The starting design is a 75-residue minibinder that lays two helices against a bacterial target, immunity protein 51 of a polymorphic toxin system.

Target sequence: MNLIKLIKYFRSGGTFENFCLSQSINMDSEVVEIYMTKPFGINNELGFFEIEKTEAKIEYYFNGKMYFNLFDFFYFLDAIEEANIGISLTDEKLAQVLFDYAINDA

Starting design: SEEEKEEIIKEFKKELFELRRKIVKEIRKTAREIAKEVGFKEKEDRQEFFKNVKVLRKDLYKVVKEIIEEAKKLL

Predicted structure:
């Protein structure tokens, strides 16, 4: 799962609940956050981690990989909705915007 | 009862994390506006600014955890 595929999933009618089921994510978690493997790249693998496990660390080592926090799922889903109302961006352009937001601008 | 205490803590945690979410959202919104006004000339300065903003997200989590632990002691 990469950032472009994640955008496509939620733009094509995917729900947070179904996504959590498909990824074996605990929906009872207070916050689910989105991480990216290092070194960074727009097509890199994403990791989805409950805040209770990561303790909101900016970097999180898991299963032999170092992950870097991008944003939480609330922010991601809000960004999808805003992009759909405003300028109609392609999934690839929106992925670049979100990547720049998370890595280059914060 | 212990069950009532657990439910009170559960609801308190939910509300506190919702508050944290709102605070984090406002901090990043404000940071983006500040960055626009400052007009960082160097990419590295802009990156450091937002990295420091991101650290606040972690610090807020610590505060939330401490508040929850204090609430448990009171019950």
């Amino acid at each position: 799962m990469n950032l472009i595929k994640l955008i496509k999933y939620f733009r094509s009618g995917g729900t947070f609940e179904n996504f959590c089921l498909s990824q074996s994510i605990n929906m009872d978690s207070e916050v689910v956050e989105i991480y990216m493997t290092k070194p960074f790249g727009i097509n890199n693998e994403l990791g989805f981690f409950e805040i209770e496990k990561t303790e909101a660390k900016i970097e999180y080592y898991f299963n032999g990989k170092m992950y870097f926090n991008l944003f939480d799922f609330f922010y991601f889903l809000d960004a999808i909705e805003e992009a759909n109302i405003g300028i109609s961006l392609t999934d690839e352009k929106l992925a670049q915007v979100l990547f720049d937001y998370a890595i280059n601008d914060a | 009862s212990e069950e009532e205490k657990e439910e009170i803590i559960k609801e308190f945690k939910k509300e506190l994390f919702e508050l944290r979410r709102k605070i984090v959202k406002e901090i990043r919104k404000t940071a983006r506006e500040i960055a626009k006004e400052v007009g960082f000339k160097e990419k590295e300065d802009r990156q450091e600014f937002f990295k420091n903003v991101k650290v606040l997200r972690k610090d807020l989590y610590k505060v939330v955890k401490e508040i929850i632990e204090e609430a448990k002691k009171l019950l």

From binder helix 1, Phe17 rests on target Glu30, Arg21 lies against target Phe74, Arg21 and Lys25 form salt bridges with target Asp78, and Arg28 hydrogen-bonds to target Tyr101. From helix 2, Phe50 covers target Asp105 and Ala106, while Lys54 hydrogen-bonds to the target backbone at Asn69 and Leu70. Binder Arg57, Lys58 and Tyr61 gather around target Ala56, with Arg57 bridging to target Glu33 and binder Lys65 to target Glu55.

All structures and outcomes here are computed predictions, not laboratory measurements. Each step edits the reference, meaning the best binder so far, and is compared with it.

## Step 1: positions 32 and 50

The p.Arg32Met + p.Phe50Asn variant is predicted to bind less strongly than the reference. Binder Arg32 only grazes target Tyr101 beforehand, whereas Phe50 covers target Asp105 and Ala106. The variant cannot be placed reliably, so its contacts are unknown. Trading a broad ring for a small polar amide may cost packing, but the edits are not separated.

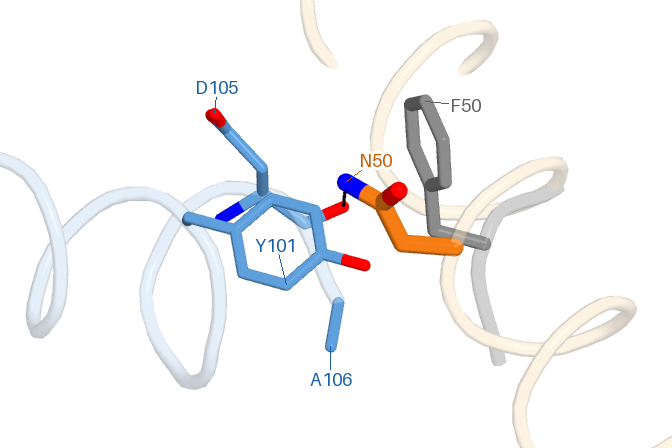
Binder p.Phe50Asn is shown with the old side chain in gray, the new one in orange, and target Tyr101, Asp105 and Ala106 in blue. In every panel, a dashed line is a polar contact in that particular model; the text follows the consensus of the predictions, so the two can differ.

## Step 2: positions 50 and 51

When p.Phe50Leu + p.Lys51Tyr is applied, binding is expected to strengthen, and both edits enter the reference. Binder Leu50 keeps target Asp105 but lets go of Ala106. Where binder Lys51 hardly reaches target Ala106, Tyr51 lies on target Ile58 and Phe68, a nonpolar patch that plausibly suits a ring. Binder Arg32 also gains a salt bridge to target Asp105. Neither edit can take sole credit.

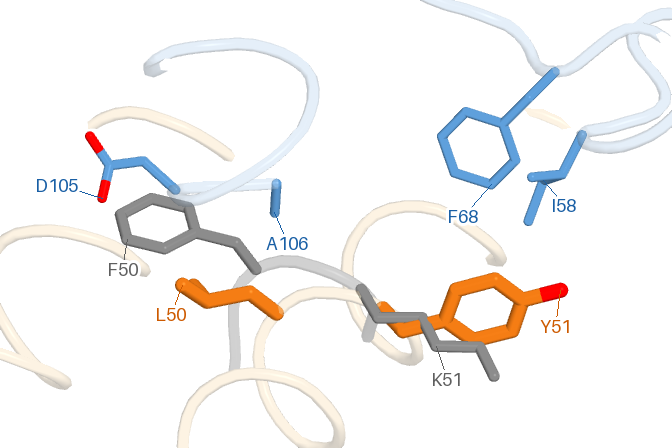
Binder p.Phe50Leu + p.Lys51Tyr is shown with target Ile58, Phe68, Asp105 and Ala106.

## Step 3: position 32

Our model estimates that p.Arg32Ala boosts binding, so it is carried forward. Binder Arg32 leans on target Tyr101 and pairs with Asp105, while alanine merely brushes Asp105. Binder Arg28 gains a hydrogen bond to the backbone of target Tyr101, and binder Lys54 loses some contact with target Asn69. The contacts do not readily explain the gain, though a small, helix-favoring residue may relieve crowding.

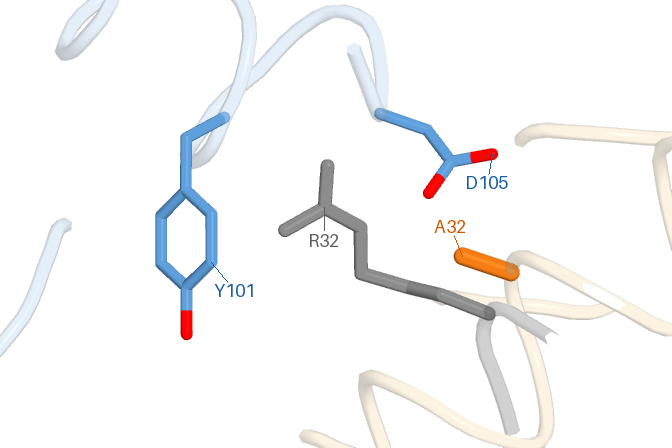
Binder p.Arg32Ala is shown with target Tyr101 and Asp105.

## Step 4: positions 50 and 62

Within the binder, p.Leu50Phe + p.Lys62Leu increases predicted affinity, and this variant becomes the reference. The restored Phe50 sits on target Asp105, as leucine does. Binder Leu62 just reaches target Glu55, where lysine has no lasting contact.

Salt bridges form from binder Arg28 to target Asp72 and from binder Lys65 to target Glu55, while Arg28 leaves target Tyr101 and binder Tyr51 leaves target Phe68. The charge pairs may account for the gain, but each edit's share is unknown.

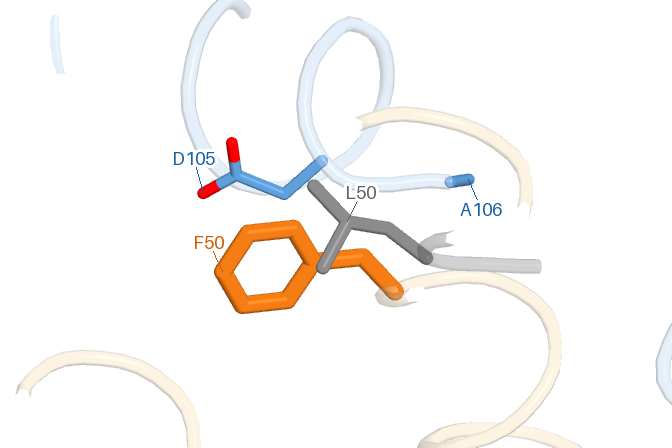
Binder p.Leu50Phe is shown with target Asp105 and Ala106.

## Step 5: position 20

In the prediction, the p.Arg20Met variant seems to bind far less strongly than the reference, and it is dropped. Both side chains only skim target Val31 and Ile51, so local contacts do not explain the loss. Binder Arg28 swaps its salt bridge with target Asp72 for contact with Tyr101. Positive charge at binder position 20 may matter at a distance, given the acidic target surface.

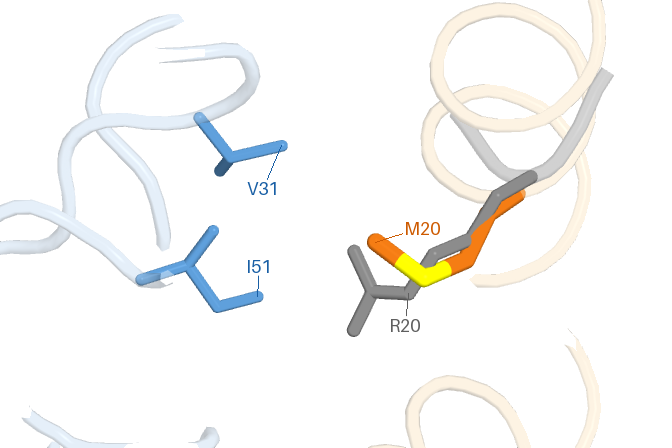
Binder p.Arg20Met is shown with target Val31 and Ile51.

## Step 6: positions 51 and 72

With p.Tyr51Arg + p.Lys72Glu applied, modelled binding weakens sharply, and the reference stands. Binder Tyr51 rests on target Ile58 beforehand, and binder Lys72 has no stable partner. No dependable arrangement emerges for the variant. Arginine may suit the nonpolar patch poorly, and the added glutamate may be unfavorable near an acidic target.

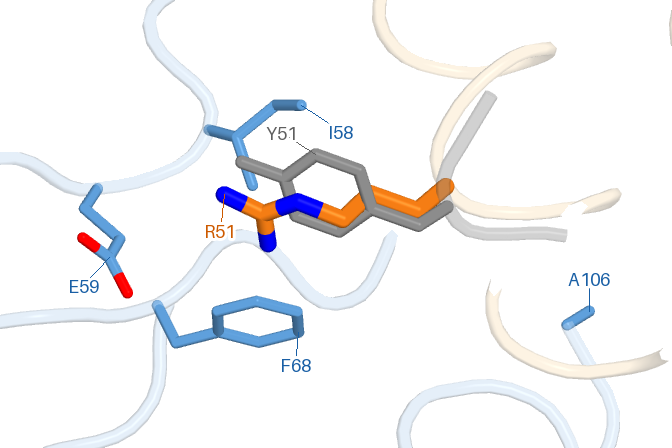
Binder p.Tyr51Arg is shown with target Ile58, Glu59, Phe68 and Ala106.

## Step 7: positions 17 and 57

Our model estimates that p.Phe17Lys + p.Arg57Ser greatly diminishes binding, so neither edit is kept. In the reference, binder Phe17 lies on target Glu30, and binder Arg57 holds target Glu33 and the Ala56 backbone. The variant's placement is too uncertain to read. Serine is probably too short to replace arginine, though losing the ring may also contribute.

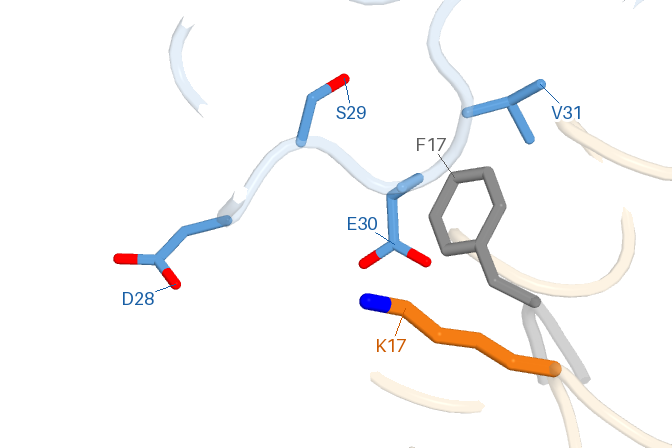
Binder p.Phe17Lys is shown with target Asp28, Ser29, Glu30 and Val31.

## Step 8: positions 20 and 58

The computed verdict on p.Arg20Tyr + p.Lys58Leu is probably a worse binder, and the pair is set aside. Binder Tyr20 settles on target Val31, which arginine only skims. Binder Leu58 keeps lysine's contact with target Ala56 and adds Ile58 and Asn69. However, binder Val55 loses target Ile58, and binder Arg57 loses its hydrogen bond to the target Ala56 backbone. The added packing may not repay the lost positive charge.

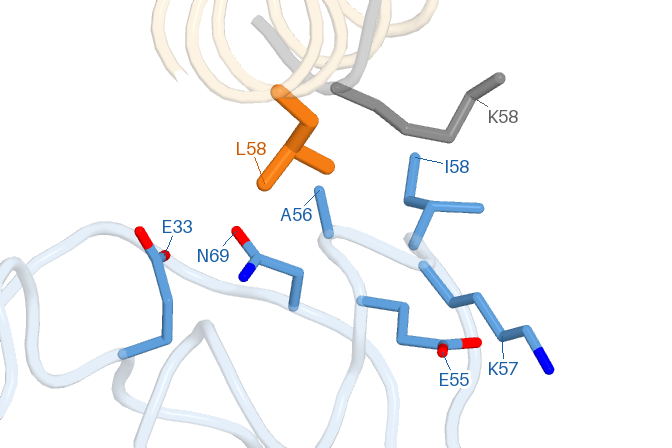
Binder p.Lys58Leu is shown with target residues including Ala56, Ile58 and Asn69.

## Step 9: position 47

The p.Gln47Thr variant is predicted to bind about as strongly as the reference, which is retained. Binder Gln47 lies against target Ala106, whereas the shorter threonine lightly touches Asn104. Binder Tyr51 regains target Phe68, and binder Arg28 loses its bridge to target Asp72. Either these shifts offset each other or the glutamine contributes little.

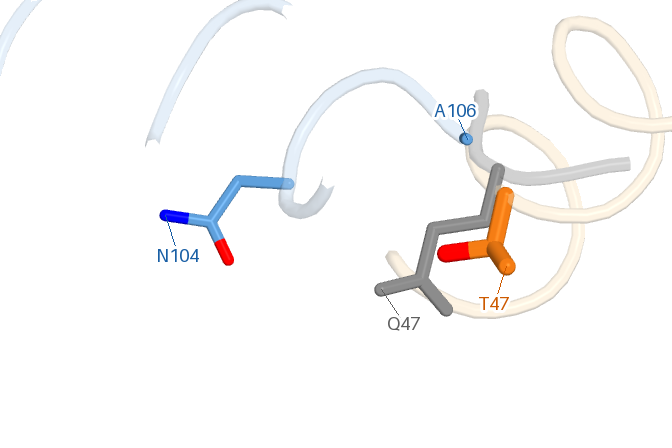
Binder p.Gln47Thr is shown with target Asn104 and Ala106.

## Step 10: positions 58 and 65

When p.Lys58Leu + p.Lys65Met is applied, binding is expected to stay roughly level, and the edits are not adopted. Binder Leu58 again extends from target Ala56 to Ile58 and Asn69, with the same losses at binder Val55 and Arg57. Binder Met65 gives up the salt bridge to target Glu55 and finds no replacement. Since Leu58 is tolerated here, Tyr20 is the likelier liability in step 8.

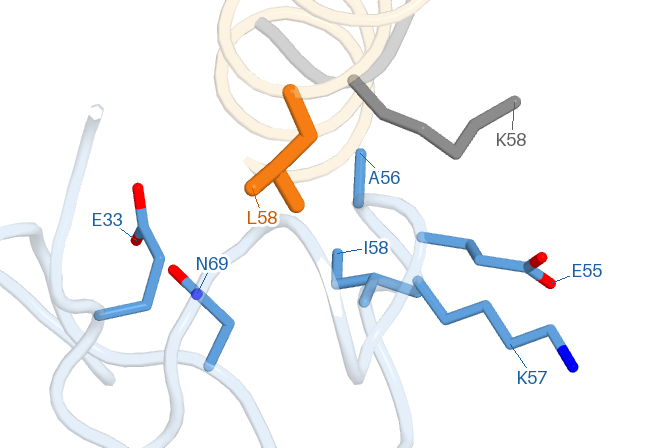
Binder p.Lys58Leu is shown with target residues including Glu55, Ala56, Ile58 and Asn69.

## Step 11: positions 17 and 21

Within the binder, p.Phe17His + p.Arg21Leu greatly decreases predicted affinity and is not kept. Binder His17 stays on target Glu30, adds a hydrogen bond to it and reaches Phe74. Binder position 21 moves from target Phe74 to Tyr75 and Asp78.

The whole binder shifts, and its Arg57 loses the bonds to target Glu33 and Ala56. New salt bridges, from binder Arg20 to target Asp72 and binder Lys25 to target Glu82, apparently fail to compensate.

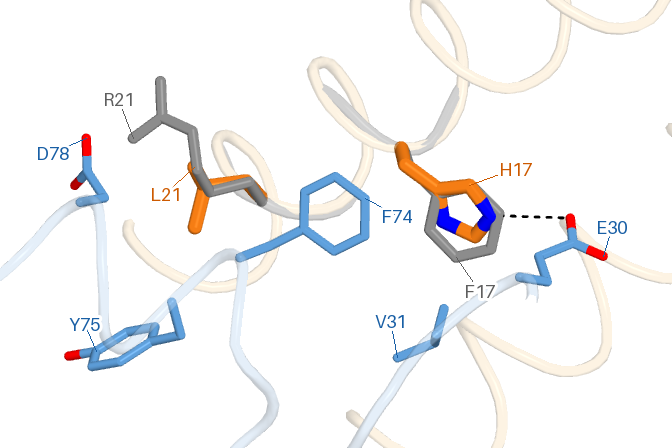
Binder p.Phe17His + p.Arg21Leu is shown with target Glu30, Val31, Phe74, Tyr75 and Asp78, with the old binder overlaid on the new pose.

## Step 12: position 46

By computation, p.Arg46Tyr is probably a neutral change, and the reference keeps arginine. The salt bridge from binder Arg46 to target Asp105 gives way to a ring lying on target Asn104 and Ala106. Binder Phe50 moves from target Asp105 to Asn104, while binder Lys43 meets Asp105. Packing seems able to replace charge pairing here.

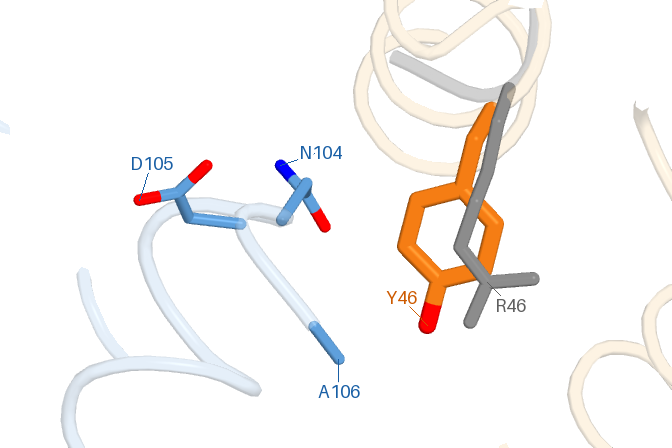
Binder p.Arg46Tyr is shown with target Asn104, Asp105 and Ala106.

## Step 13: position 55

As modelled, the p.Val55Leu variant seems to bind about as strongly as the reference, and it is not carried forward. Both side chains rest on target Ile58, and no other contacts change. This hydrophobic contact appears to accept an extra carbon without benefiting from it.

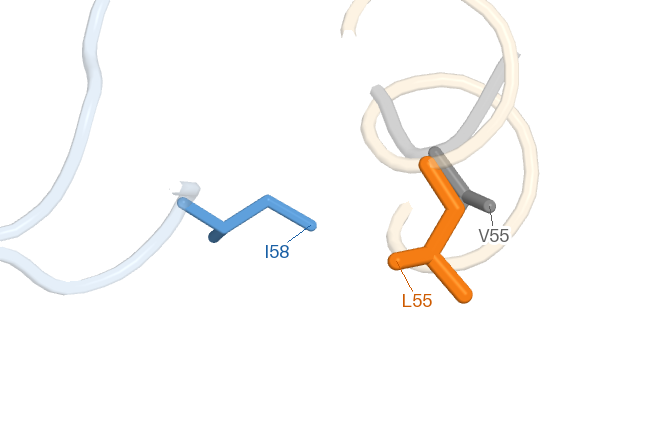
Binder p.Val55Leu is shown with target Ile58.

## Step 14: position 57

When p.Arg57Gln is applied, binding is expected to weaken greatly, so arginine stays. Binder Arg57 pairs with target Glu33, lies against Ala56 and hydrogen-bonds to its backbone. The shorter, neutral glutamine holds no lasting contact, and a regained bridge from binder Arg21 to target Asp78 does not rescue it. This edit isolates position 57 and suggests that arginine's reach and charge matter.

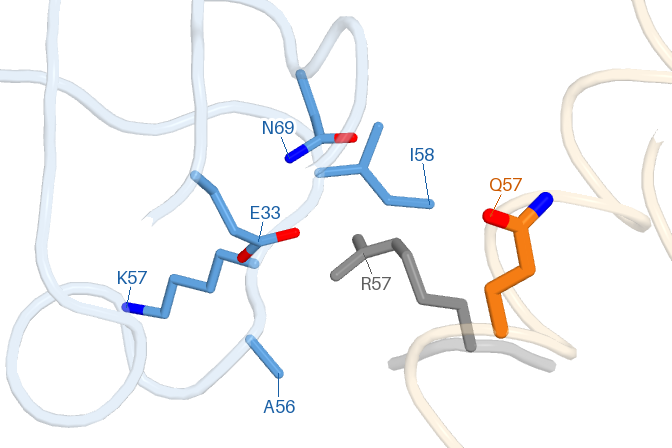
Binder p.Arg57Gln is shown with target Glu33, Ala56, Lys57, Ile58 and Asn69.

## Step 15: positions 25 and 28

Our model estimates that p.Lys25Gln + p.Arg28His diminishes binding, leaving the reference unchanged. Binder Gln25 offers target Asp78 a hydrogen bond in place of a salt bridge. Binder His28 keeps target Tyr75 and adds packing and a hydrogen bond with Tyr101, but lacks the bridge to Asp72. Largely neutral side chains may serve these aspartates less well than positive ones.

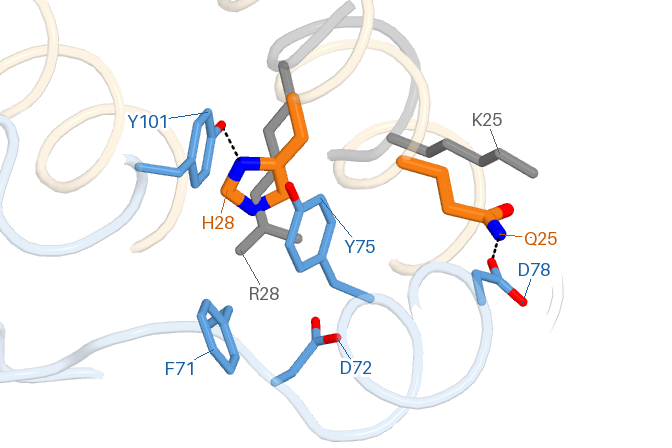
Binder p.Lys25Gln + p.Arg28His is shown with target Phe71, Asp72, Tyr75, Asp78 and Tyr101.

## Step 16: positions 57 and 61

Within the binder, p.Arg57Tyr + p.Tyr61Ile lowers predicted affinity steeply and is discarded. Binder Tyr57 keeps none of arginine's contacts. Binder position 61 still meets target Ile51 but exchanges target Glu55 and Ala56 for Val31 and Asp72. The binder repositions, with its Phe17 moving from target Glu30 to Phe74. Losing Arg57 could suffice, given step 14, so the effect of Ile61 is unresolved.

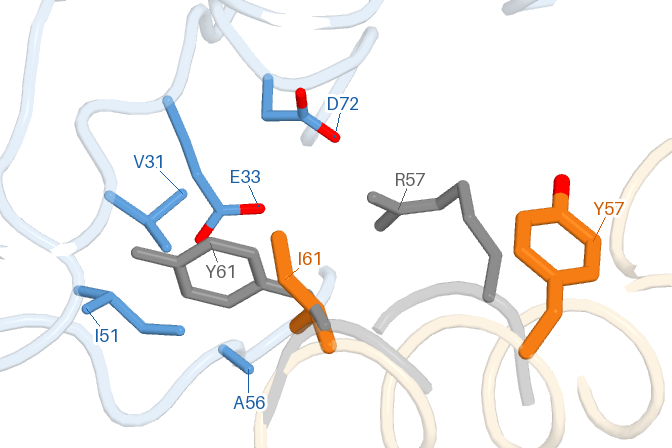
Binder p.Arg57Tyr + p.Tyr61Ile is shown with target Val31, Glu33, Ile51, Ala56 and Asp72, with the old binder overlaid on the new pose.

## The resulting design

The best design overall is the one from step 4, predicted to bind far better than the start and with a confidently modelled interface. Its net edits are p.Arg32Ala + p.Lys51Tyr + p.Lys62Leu.

Final design: SEEEKEEIIKEFKKELFELRRKIVKEIRKTAAEIAKEVGFKEKEDRQEFFYNVKVLRKDLYLVVKEIIEEAKKLL

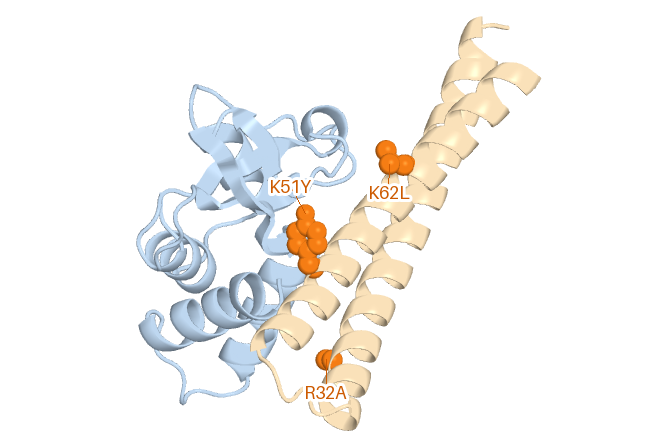
The final complex shows the target in pale blue and the binder in pale orange, with side chains that differ from the start as orange spheres.

The predictions favor a positively charged binder face against this acidic site. The clearest requirements are Arg57, which engages target Glu33 and Ala56, and Arg20, despite its slight direct contact. Binder Lys25 and Arg28 are favored as a pair opposite target Asp78 and Asp72.

Around these charges, the favored binder places aromatic rings at positions 17, 50, 51 and 61, a small alanine at 32 and leucine at 62, though only the alanine is tested alone. Binder Lys54 bonds to the target backbone but is never varied. Binder positions 46, 47 and 55 tolerate the replacements tried, as do 58 and 65 together.

The predictions argue against removing the binder's arginine at 20 or 57, neutralizing 25 and 28 together, and combinations that put polar or charged residues at 17, 50 or 51 or move the binder off its seat.